The binder covers a mostly helical surface near the start of the target, a sulfurtransferase from an unclassified Candidatus Blochmannia. Acidic and hydrophobic side chains sit close together there, bordered by loops. All structures and binding outcomes here are computed, and none has been measured.

Target sequence: MNKQTLKLITDSEGYLLNFNDWNEEIATLIANNDKILLKNPHWEIIYFVRSFYTKFNISPNIRLLVKKLALKYGPNKGNSIYLLRLFQNNEIAREIAKISGLPKPKKCL

Starting design, a 122-residue nanobody: QVQLVESGGGVVQAGGSLRLSCAASGSIAGYGIAAWYRQAPGNVRRLVAAIINPSRRTNYEDSVRGRFTISRDNAENTVSLQMNSLKPEDTAIYYCNVVKFRYPNSDSYESWGQGTQVTVSS

In silico complex, binder last:
């Protein structure tokens, strides 16, 4: 049931097709499909990147995400090891973008 | 958690129309996903249509796109499925579903109706 709904609202890579369709139920469906149980620390990151995207129209890559999180929450939360522990994926920024309903982050040059 | 009751099923000739209704026992305004599923004999329950809050965007299985329309009315606490150009392969038990997740964890409230039979004769 959850996988059937995701097939209708996500692209072939798992990104939400329409940013404004996002809600907490959809975020939870995407995360559960990737075996991630969302807790308070996850939601903090999710709302941060959604607010960031709304303001700047940029889906942050890992370098930008770490920098902005460190500026807002300090280096203990603004680092890739912290994010890896939460989101359990080598493509950390892509996983966060999928769960947050953001488009696929572009790689830095 | 709301209780759901489907109605509007029945027997109809191919090419005909039916409107299914799903009445909720309470407010569905906070439920981010409402959907209709169907289960044909000997098959698993499959998604037919979903409507997503707050965007109100609708999504359909390919076999029903253009023929079926899902809608929801938060004021009347109903979810509806208009089914046009019905085919014998649309014969199934149709189930209404609503989903709400509890923030800040992944637990969810999910409610299902008991189902309503739709039979499309040749």
């Amino acid at each position: 049931m959850n996988k059937q709904t995701l097939k209708l609202i996500t692209d072939s890579e798992g990104y939400l097709l329409n940013f404004n369709d996002w809600n907490e139920e959809i975020a939870t469906l995407i995360a559960n499909n990737d075996k991630i149980l969302l807790k308070n620390p996850h939601w903090e990151i999710i709302y941060f990147v959604r607010s960031f995207y709304t303001k700047f129209n940029i889906s942050p890559n890992i370098r930008l995400l770490v920098k902005k999180l460190a500026l807002k929450y300090g280096p203990n939360k603004g680092n890739s090891i912290y994010l890896l522990r939460l989101f359990q994926n080598n493509e950390i920024a892509r996983e966060i973008a999928k769960i947050s309903g953001l488009p696929k982050p572009k790689k830095c040059l | 958690q709301v209780q759901l009751v489907e109605s509007g099923g029945g027997v109809v000739q191919a090419g005909g129309s039916l409107r299914l209704s799903c009445a909720a026992s309470g407010s569905i305004a906070g439920y981010g996903i409402a959907a209709w599923y169907r289960q044909a004999p000997g098959n698993v329950r499959r998604l037919v249509a979903a409507i997503i809050n707050p965007s109100r965007r609708t999504n359909y299985e390919d076999s029903v796109r253009g023929r079926f329309t899902i809608s929801r009315d938060n004021a009347e606490n109903t979810v509806s499925l208009q089914m046009n150009s019905l085919k014998p392969e649309d014969t199934a038990i149709y189930y209404c579903n609503v989903v709400k997740f509890r923030y800040p964890n992944s637990d969810s409230y999910e409610s299902w109706g008991q189902g309503t039979q739709v039979t499309v004769s040749s």

Residues are numbered sequentially along each chain, without antibody numbering. Each mutant is made from, and compared with, the working design, meaning the best so far.

## Mutant 1: S55T

Which direction does binding move with S55T?

Prediction: It stays about flat, though this is uncertain. In CDR2, the binder's S55 hydrogen-bonds to target D21. Threonine keeps the hydroxyl and adds a methyl, but the mutant cannot be placed reliably on the target, so the bond's fate is unknown. S55 stays.

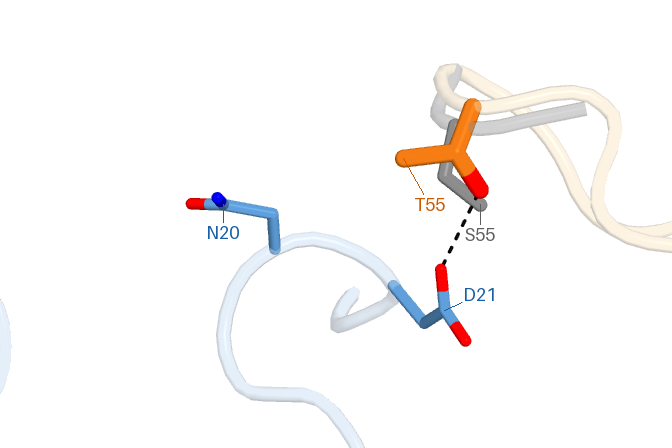
S55T beside target N20 and D21, with the old side chain gray, the new one orange and target residues blue. These views use one predicted model apiece and draw its polar contacts as dashes; the description keeps to bonds found in a majority of the models.

## Mutant 2: S108I

After S108I, does the binder attach better than before?

Prediction: Yes, far better. Serine at this CDR3 position has no steady contact, whereas isoleucine rests against target T28 and L29, which binder F101 gives up as it gains target E24. A branched hydrocarbon probably suits this patch of helix by covering leucine and threonine's methyl. S108I is carried forward.

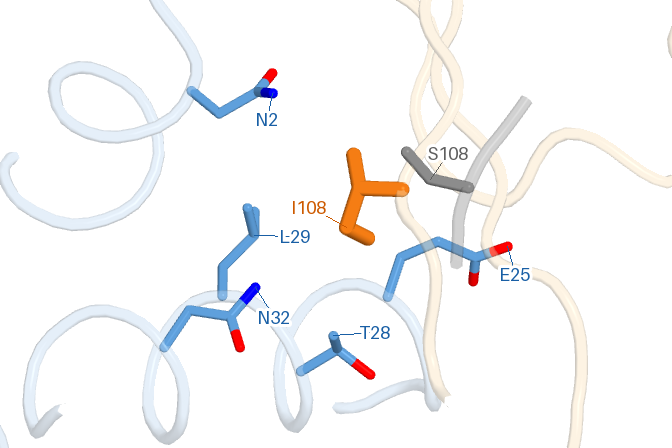
S108I with target N2, E25, T28, L29 and N32.

## Mutant 3: F101V

Does the F101V variant outperform the working design at binding?

Prediction: Yes, it outperforms. In CDR3, phenylalanine lies against target E24, E25 and W43, while valine meets E25 and T28. The backbone hydrogen bond to E25 survives. A branched aliphatic side chain may fit this stretch of helix more comfortably than a ring. F101V joins the working design.

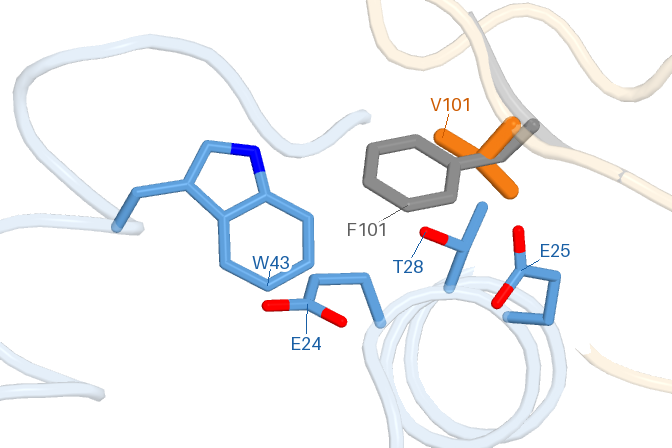
F101V with target E24, E25, T28 and W43.

## Mutant 4: S106Q

Which way does S106Q move binding?

Prediction: Downward. The binder's S106, in CDR3, touches target L38 and hydrogen-bonds to its backbone and to W43. Glutamine keeps the L38 bond and lies against T28, L37, L38 and W43, but loses the bond to W43. The site seems to prefer a short hydroxyl to broader contact, and serine stays.

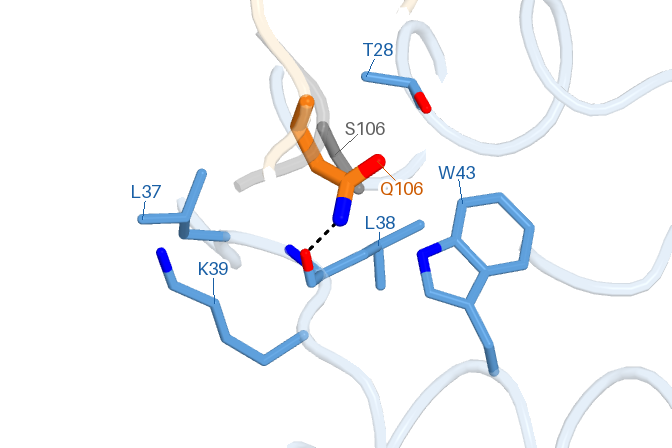
S106Q with target T28, L37, L38, K39 and W43.

## Mutant 5: N97W

Is the binder's hold any better after N97W?

Prediction: No, about as before. At the base of CDR3, asparagine only grazes target N2, and tryptophan only grazes N2 and T5. Nearby, binder Y37 trades its hydrogen bond to N2 for one to the M1 backbone. The large ring apparently finds little to cover, and the edit is dropped.

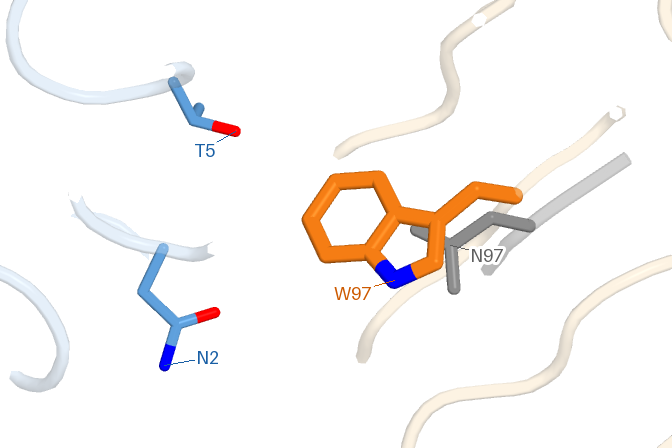
N97W with target N2 and T5.

## Mutant 6: G30E

Does G30E outdo the working design?

Prediction: No, they perform alike. This CDR1 position hardly reaches target E25 as either glycine or glutamate. The added charge probably sits too far out for repulsion to matter. G30 remains.

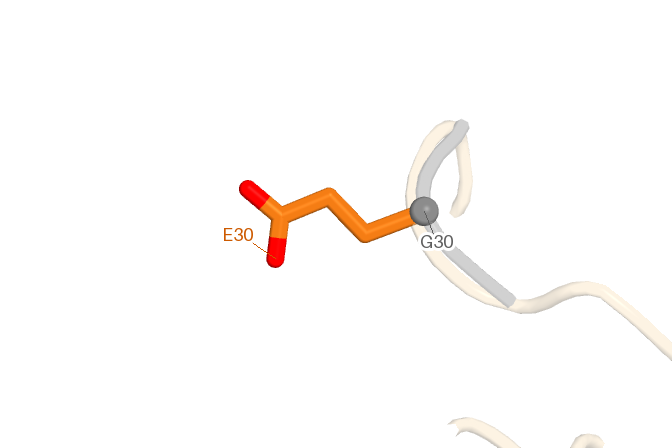
G30E, with no target residue near enough to be drawn.

## Mutant 7: I33V

Where does binding go with I33V?

Prediction: Downward. In CDR1, the binder's I33 nestles against target E25 and I26. Valine, one carbon shorter, merely brushes these and N23. That carbon seems necessary for a snug fit against the helix, and isoleucine is retained.

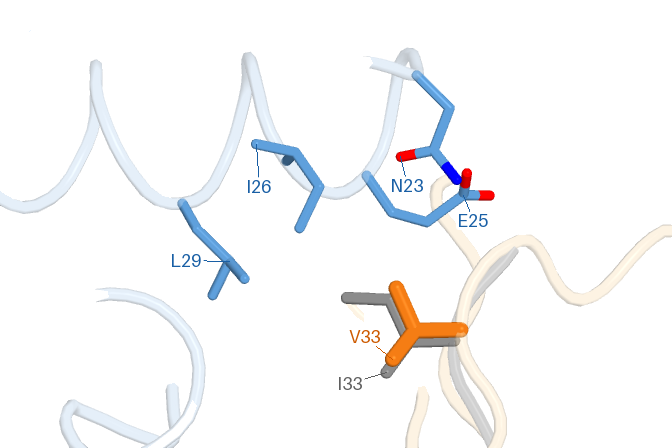
I33V with target N23, E25, I26 and L29.

## Mutant 8: N97E

Does the binder attach better with N97E?

Prediction: No, much as before. Glutamate, like asparagine, makes only glancing contact with target N2, and binder Y37 again switches its hydrogen bond to M1. With both a ring and a charge making little difference, position 97 looks peripheral. It stays asparagine.

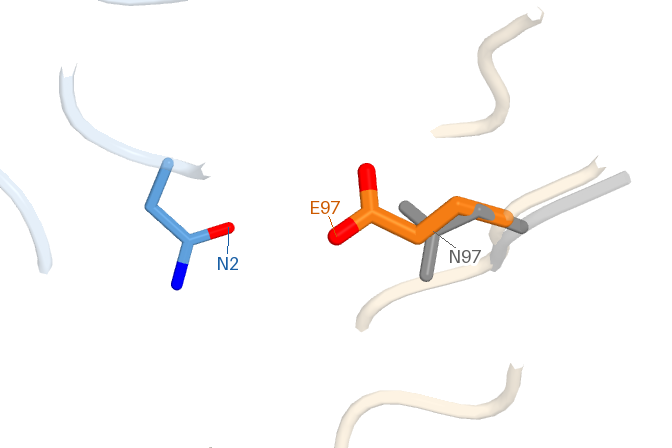
N97E with target N2.

## Mutant 9: N105V

Does the N105V variant beat the working design?

Prediction: No, the two are about level. Asparagine in CDR3 skims the target loop at L37, L38 and K39, and valine skims just the leucines. It presumably lies too far off to bury much hydrophobic surface. The edit is set aside.

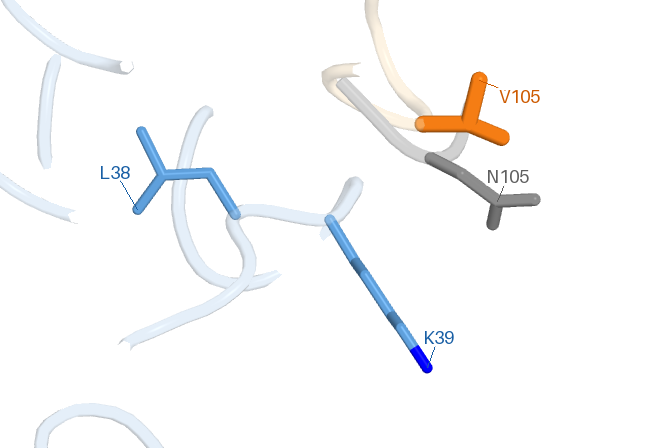
N105V with target L38 and K39.

## Mutant 10: R57L

In which direction does R57L shift binding?

Prediction: Downward. The binder's R57, in CDR2, lies along target N18, N20 and D21 and forms a salt bridge with D21. Leucine still touches N18 and D21 but cannot pair with the carboxylate, which likely explains the decline. R57 is kept.

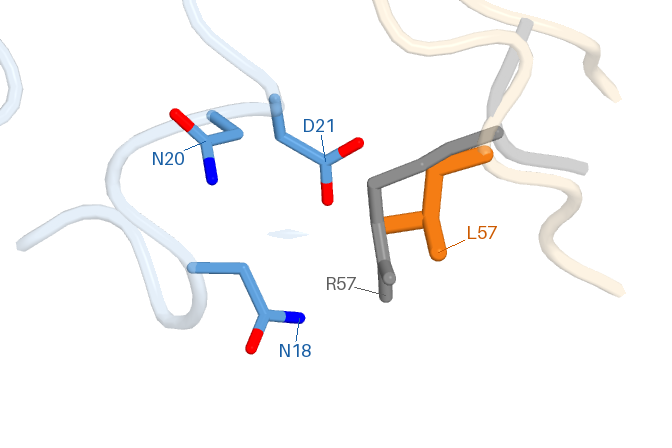
R57L with target N18, N20 and D21.

## Mutant 11: V101I

Does V101I help the binder attach?

Prediction: No, it attaches about as before. Isoleucine preserves valine's contacts with target E25 and T28, including the backbone bond, and also reaches E24 and W43. Phenylalanine touched those residues too, so branched aliphatic shape may matter more here than reach. Valine stays.

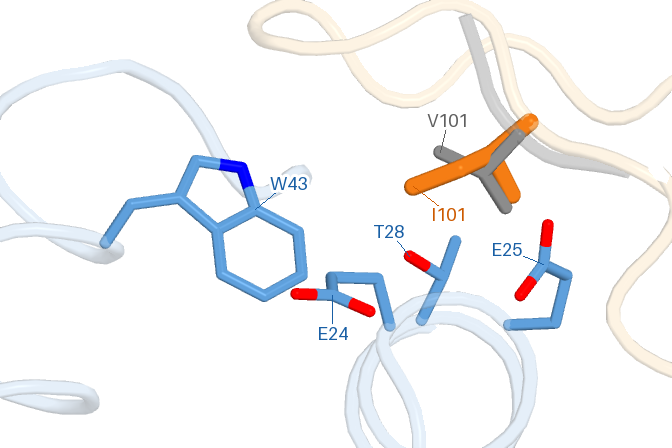
V101I with target E24, E25, T28 and W43.

## Mutant 12: S106E

Does the S106E variant outperform the working design?

Prediction: No, it underperforms by a wide margin. Glutamate forms a salt bridge with target K39 but gives up serine's hydrogen bonds to both the L38 backbone and W43. Glutamine, which kept the L38 bond, suffered less, suggesting that these bonds are worth more than the new charge pair. S106 remains.

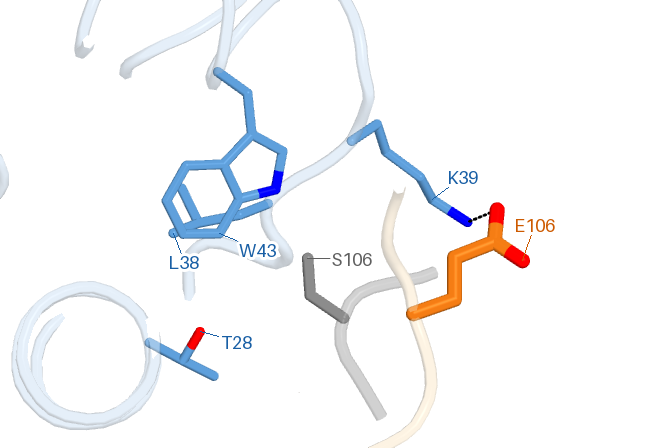
S106E with target T28, L38, K39 and W43.

## Mutant 13: G32R

Which direction does binding take with G32R?

Prediction: Sharply downward. The binder's G32, in CDR1, hydrogen-bonds through its backbone to target N23. With arginine, no trustworthy bound arrangement emerges, despite the acidic E24 and E25 nearby. A side chain may crowd this close approach or distort the loop. Glycine is retained.

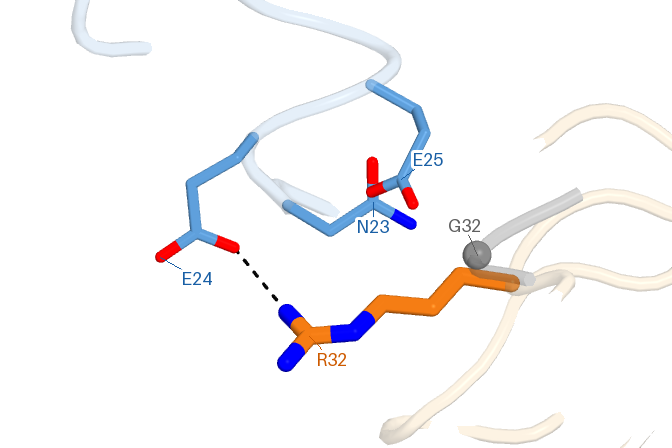
G32R with target N23, E24 and E25.

## Mutant 14: A34L

After A34L, does the binder attach more firmly?

Prediction: Yes, it attaches better. Neither alanine nor leucine at this CDR1 position touches the target steadily. Elsewhere, binder P104 gains a backbone hydrogen bond to target W43, S55 shifts from target N20 to D21, and I33 loses target I26. Leucine may reposition the loops from within, but the contacts do not settle the cause. A34L is carried forward.

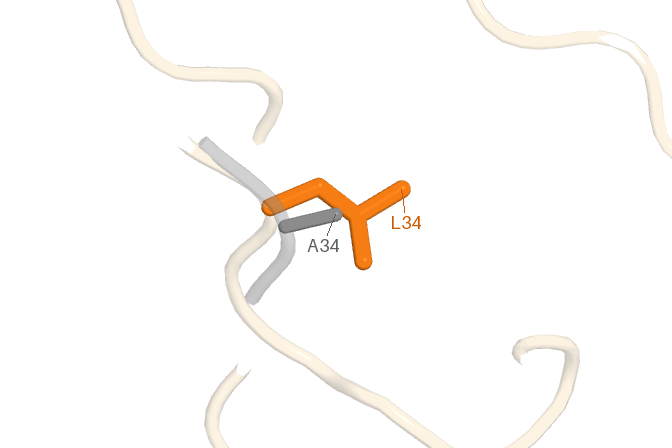
A34L, with no target residue close enough to be drawn.

## Mutant 15: G32E

Does G32E surpass the working design at binding?

Prediction: No, it falls far short. Glycine's backbone bond to target N23 cannot be followed in the mutant, whose placement is unreliable. Since both charges fare badly, limited room or a backbone shape that needs glycine is a likelier cause than repulsion alone. G32 stays.

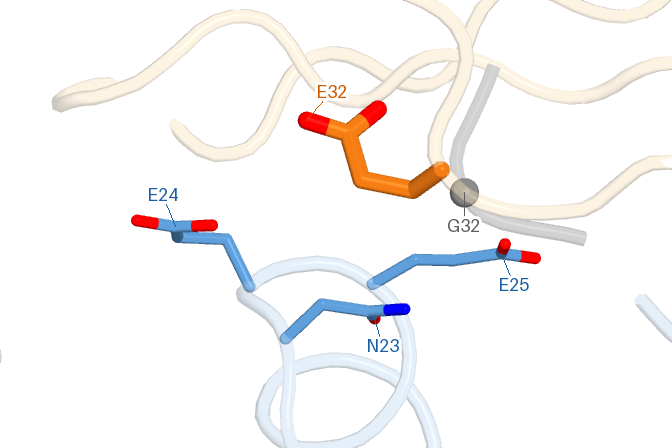
G32E with target N23, E24 and E25.

## Mutant 16: Y103L

Which way does binding move with Y103L?

Prediction: Upward. In CDR3, tyrosine leans on target W43. Leucine keeps that contact and adds E24, perhaps because a compact, flexible hydrocarbon fits better between the tryptophan ring and the glutamate's carbon chain. Y103L enters the working design.

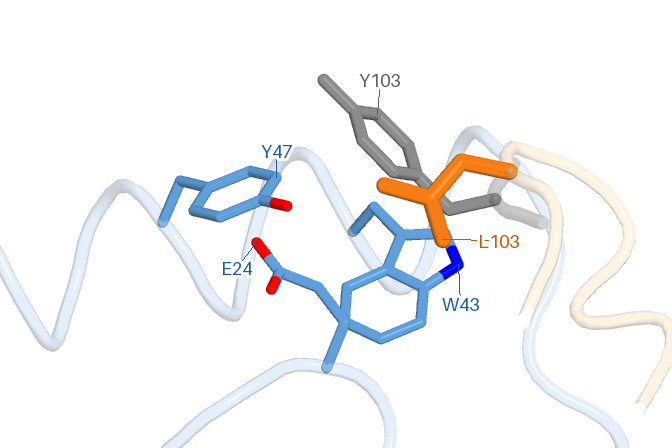
Y103L with target E24, W43 and Y47.

## Mutant 17: K100T

Does the binder hold on better after K100T?

Prediction: No, about as before. Lysine in CDR3 scarcely meets target E25, whereas threonine hydrogen-bonds to it. The new bond may simply offset the loss of a positive charge near an acidic surface. K100 is kept.

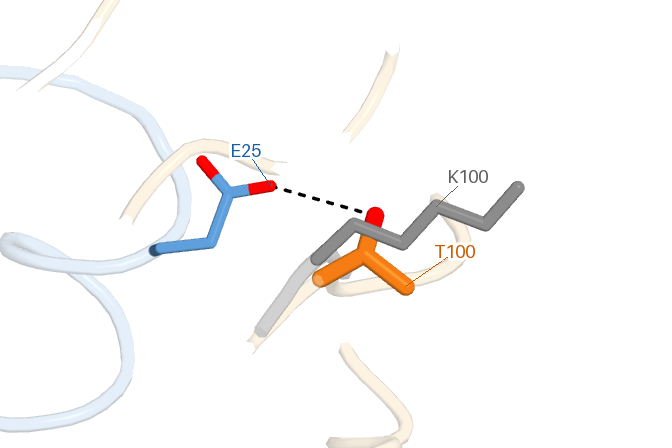
K100T with target E25.

## Mutant 18: N105D

Does the N105D variant outperform the working design?

Prediction: No, they perform alike. Aspartate replaces asparagine's faint contacts along target L37 to K39 with a closer one at K39, though no salt bridge appears. As with valine, this position seems to contribute little, and the edit is dropped.

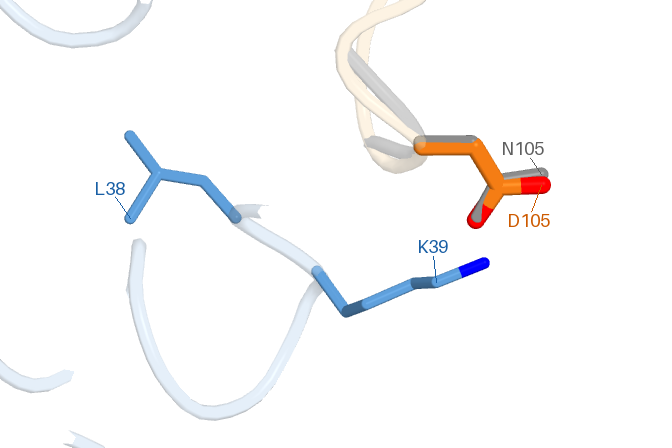
N105D with target L38 and K39.

## The resulting design

The best design overall is mutant 16, which carries S108I, F101V, A34L and Y103L. It is predicted to bind far better than the starting design, and its interface is modelled with confidence.

Final sequence: QVQLVESGGGVVQAGGSLRLSCAASGSIAGYGILAWYRQAPGNVRRLVAAIINPSRRTNYEDSVRGRFTISRDNAENTVSLQMNSLKPEDTAIYYCNVVKVRLPNSDIYESWGQGTQVTVSS

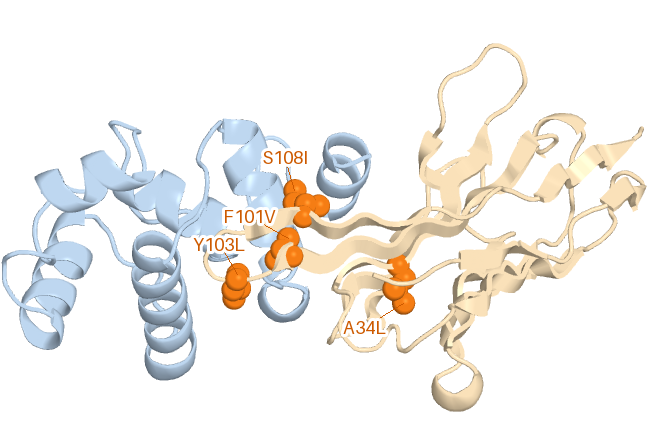
The final complex, with the target pale blue, the binder pale orange and the side chains that differ from the start as orange spheres.

## What this target wants

The predictions favor branched hydrophobic side chains against the target's helices: binder I108 at target T28, valine or isoleucine at 101 against E25 and T28, L103 against E24 and W43, and I33 at E25. They also favor leucine at binder position 34, apparently for an indirect reason.

Around these, they favor keeping binder G32 for its backbone bond to target N23, R57 for its salt bridge with D21, and the small S106 for its bonds to L38 and W43. Binder framework residues Y37, R45, L47 and W112 also meet the target's N-terminal stretch in the model, though no edit tests them.

The predictions argue against long charged side chains at binder position 32, glutamine or glutamate at 106, shortening I33 and replacing R57 with leucine. Aromatic rings at 101 and 103 fare less well than their aliphatic replacements. The edits tried at 30, 97, 100 and 105 change little, and an added contact or charge pair is not by itself enough to improve predicted binding.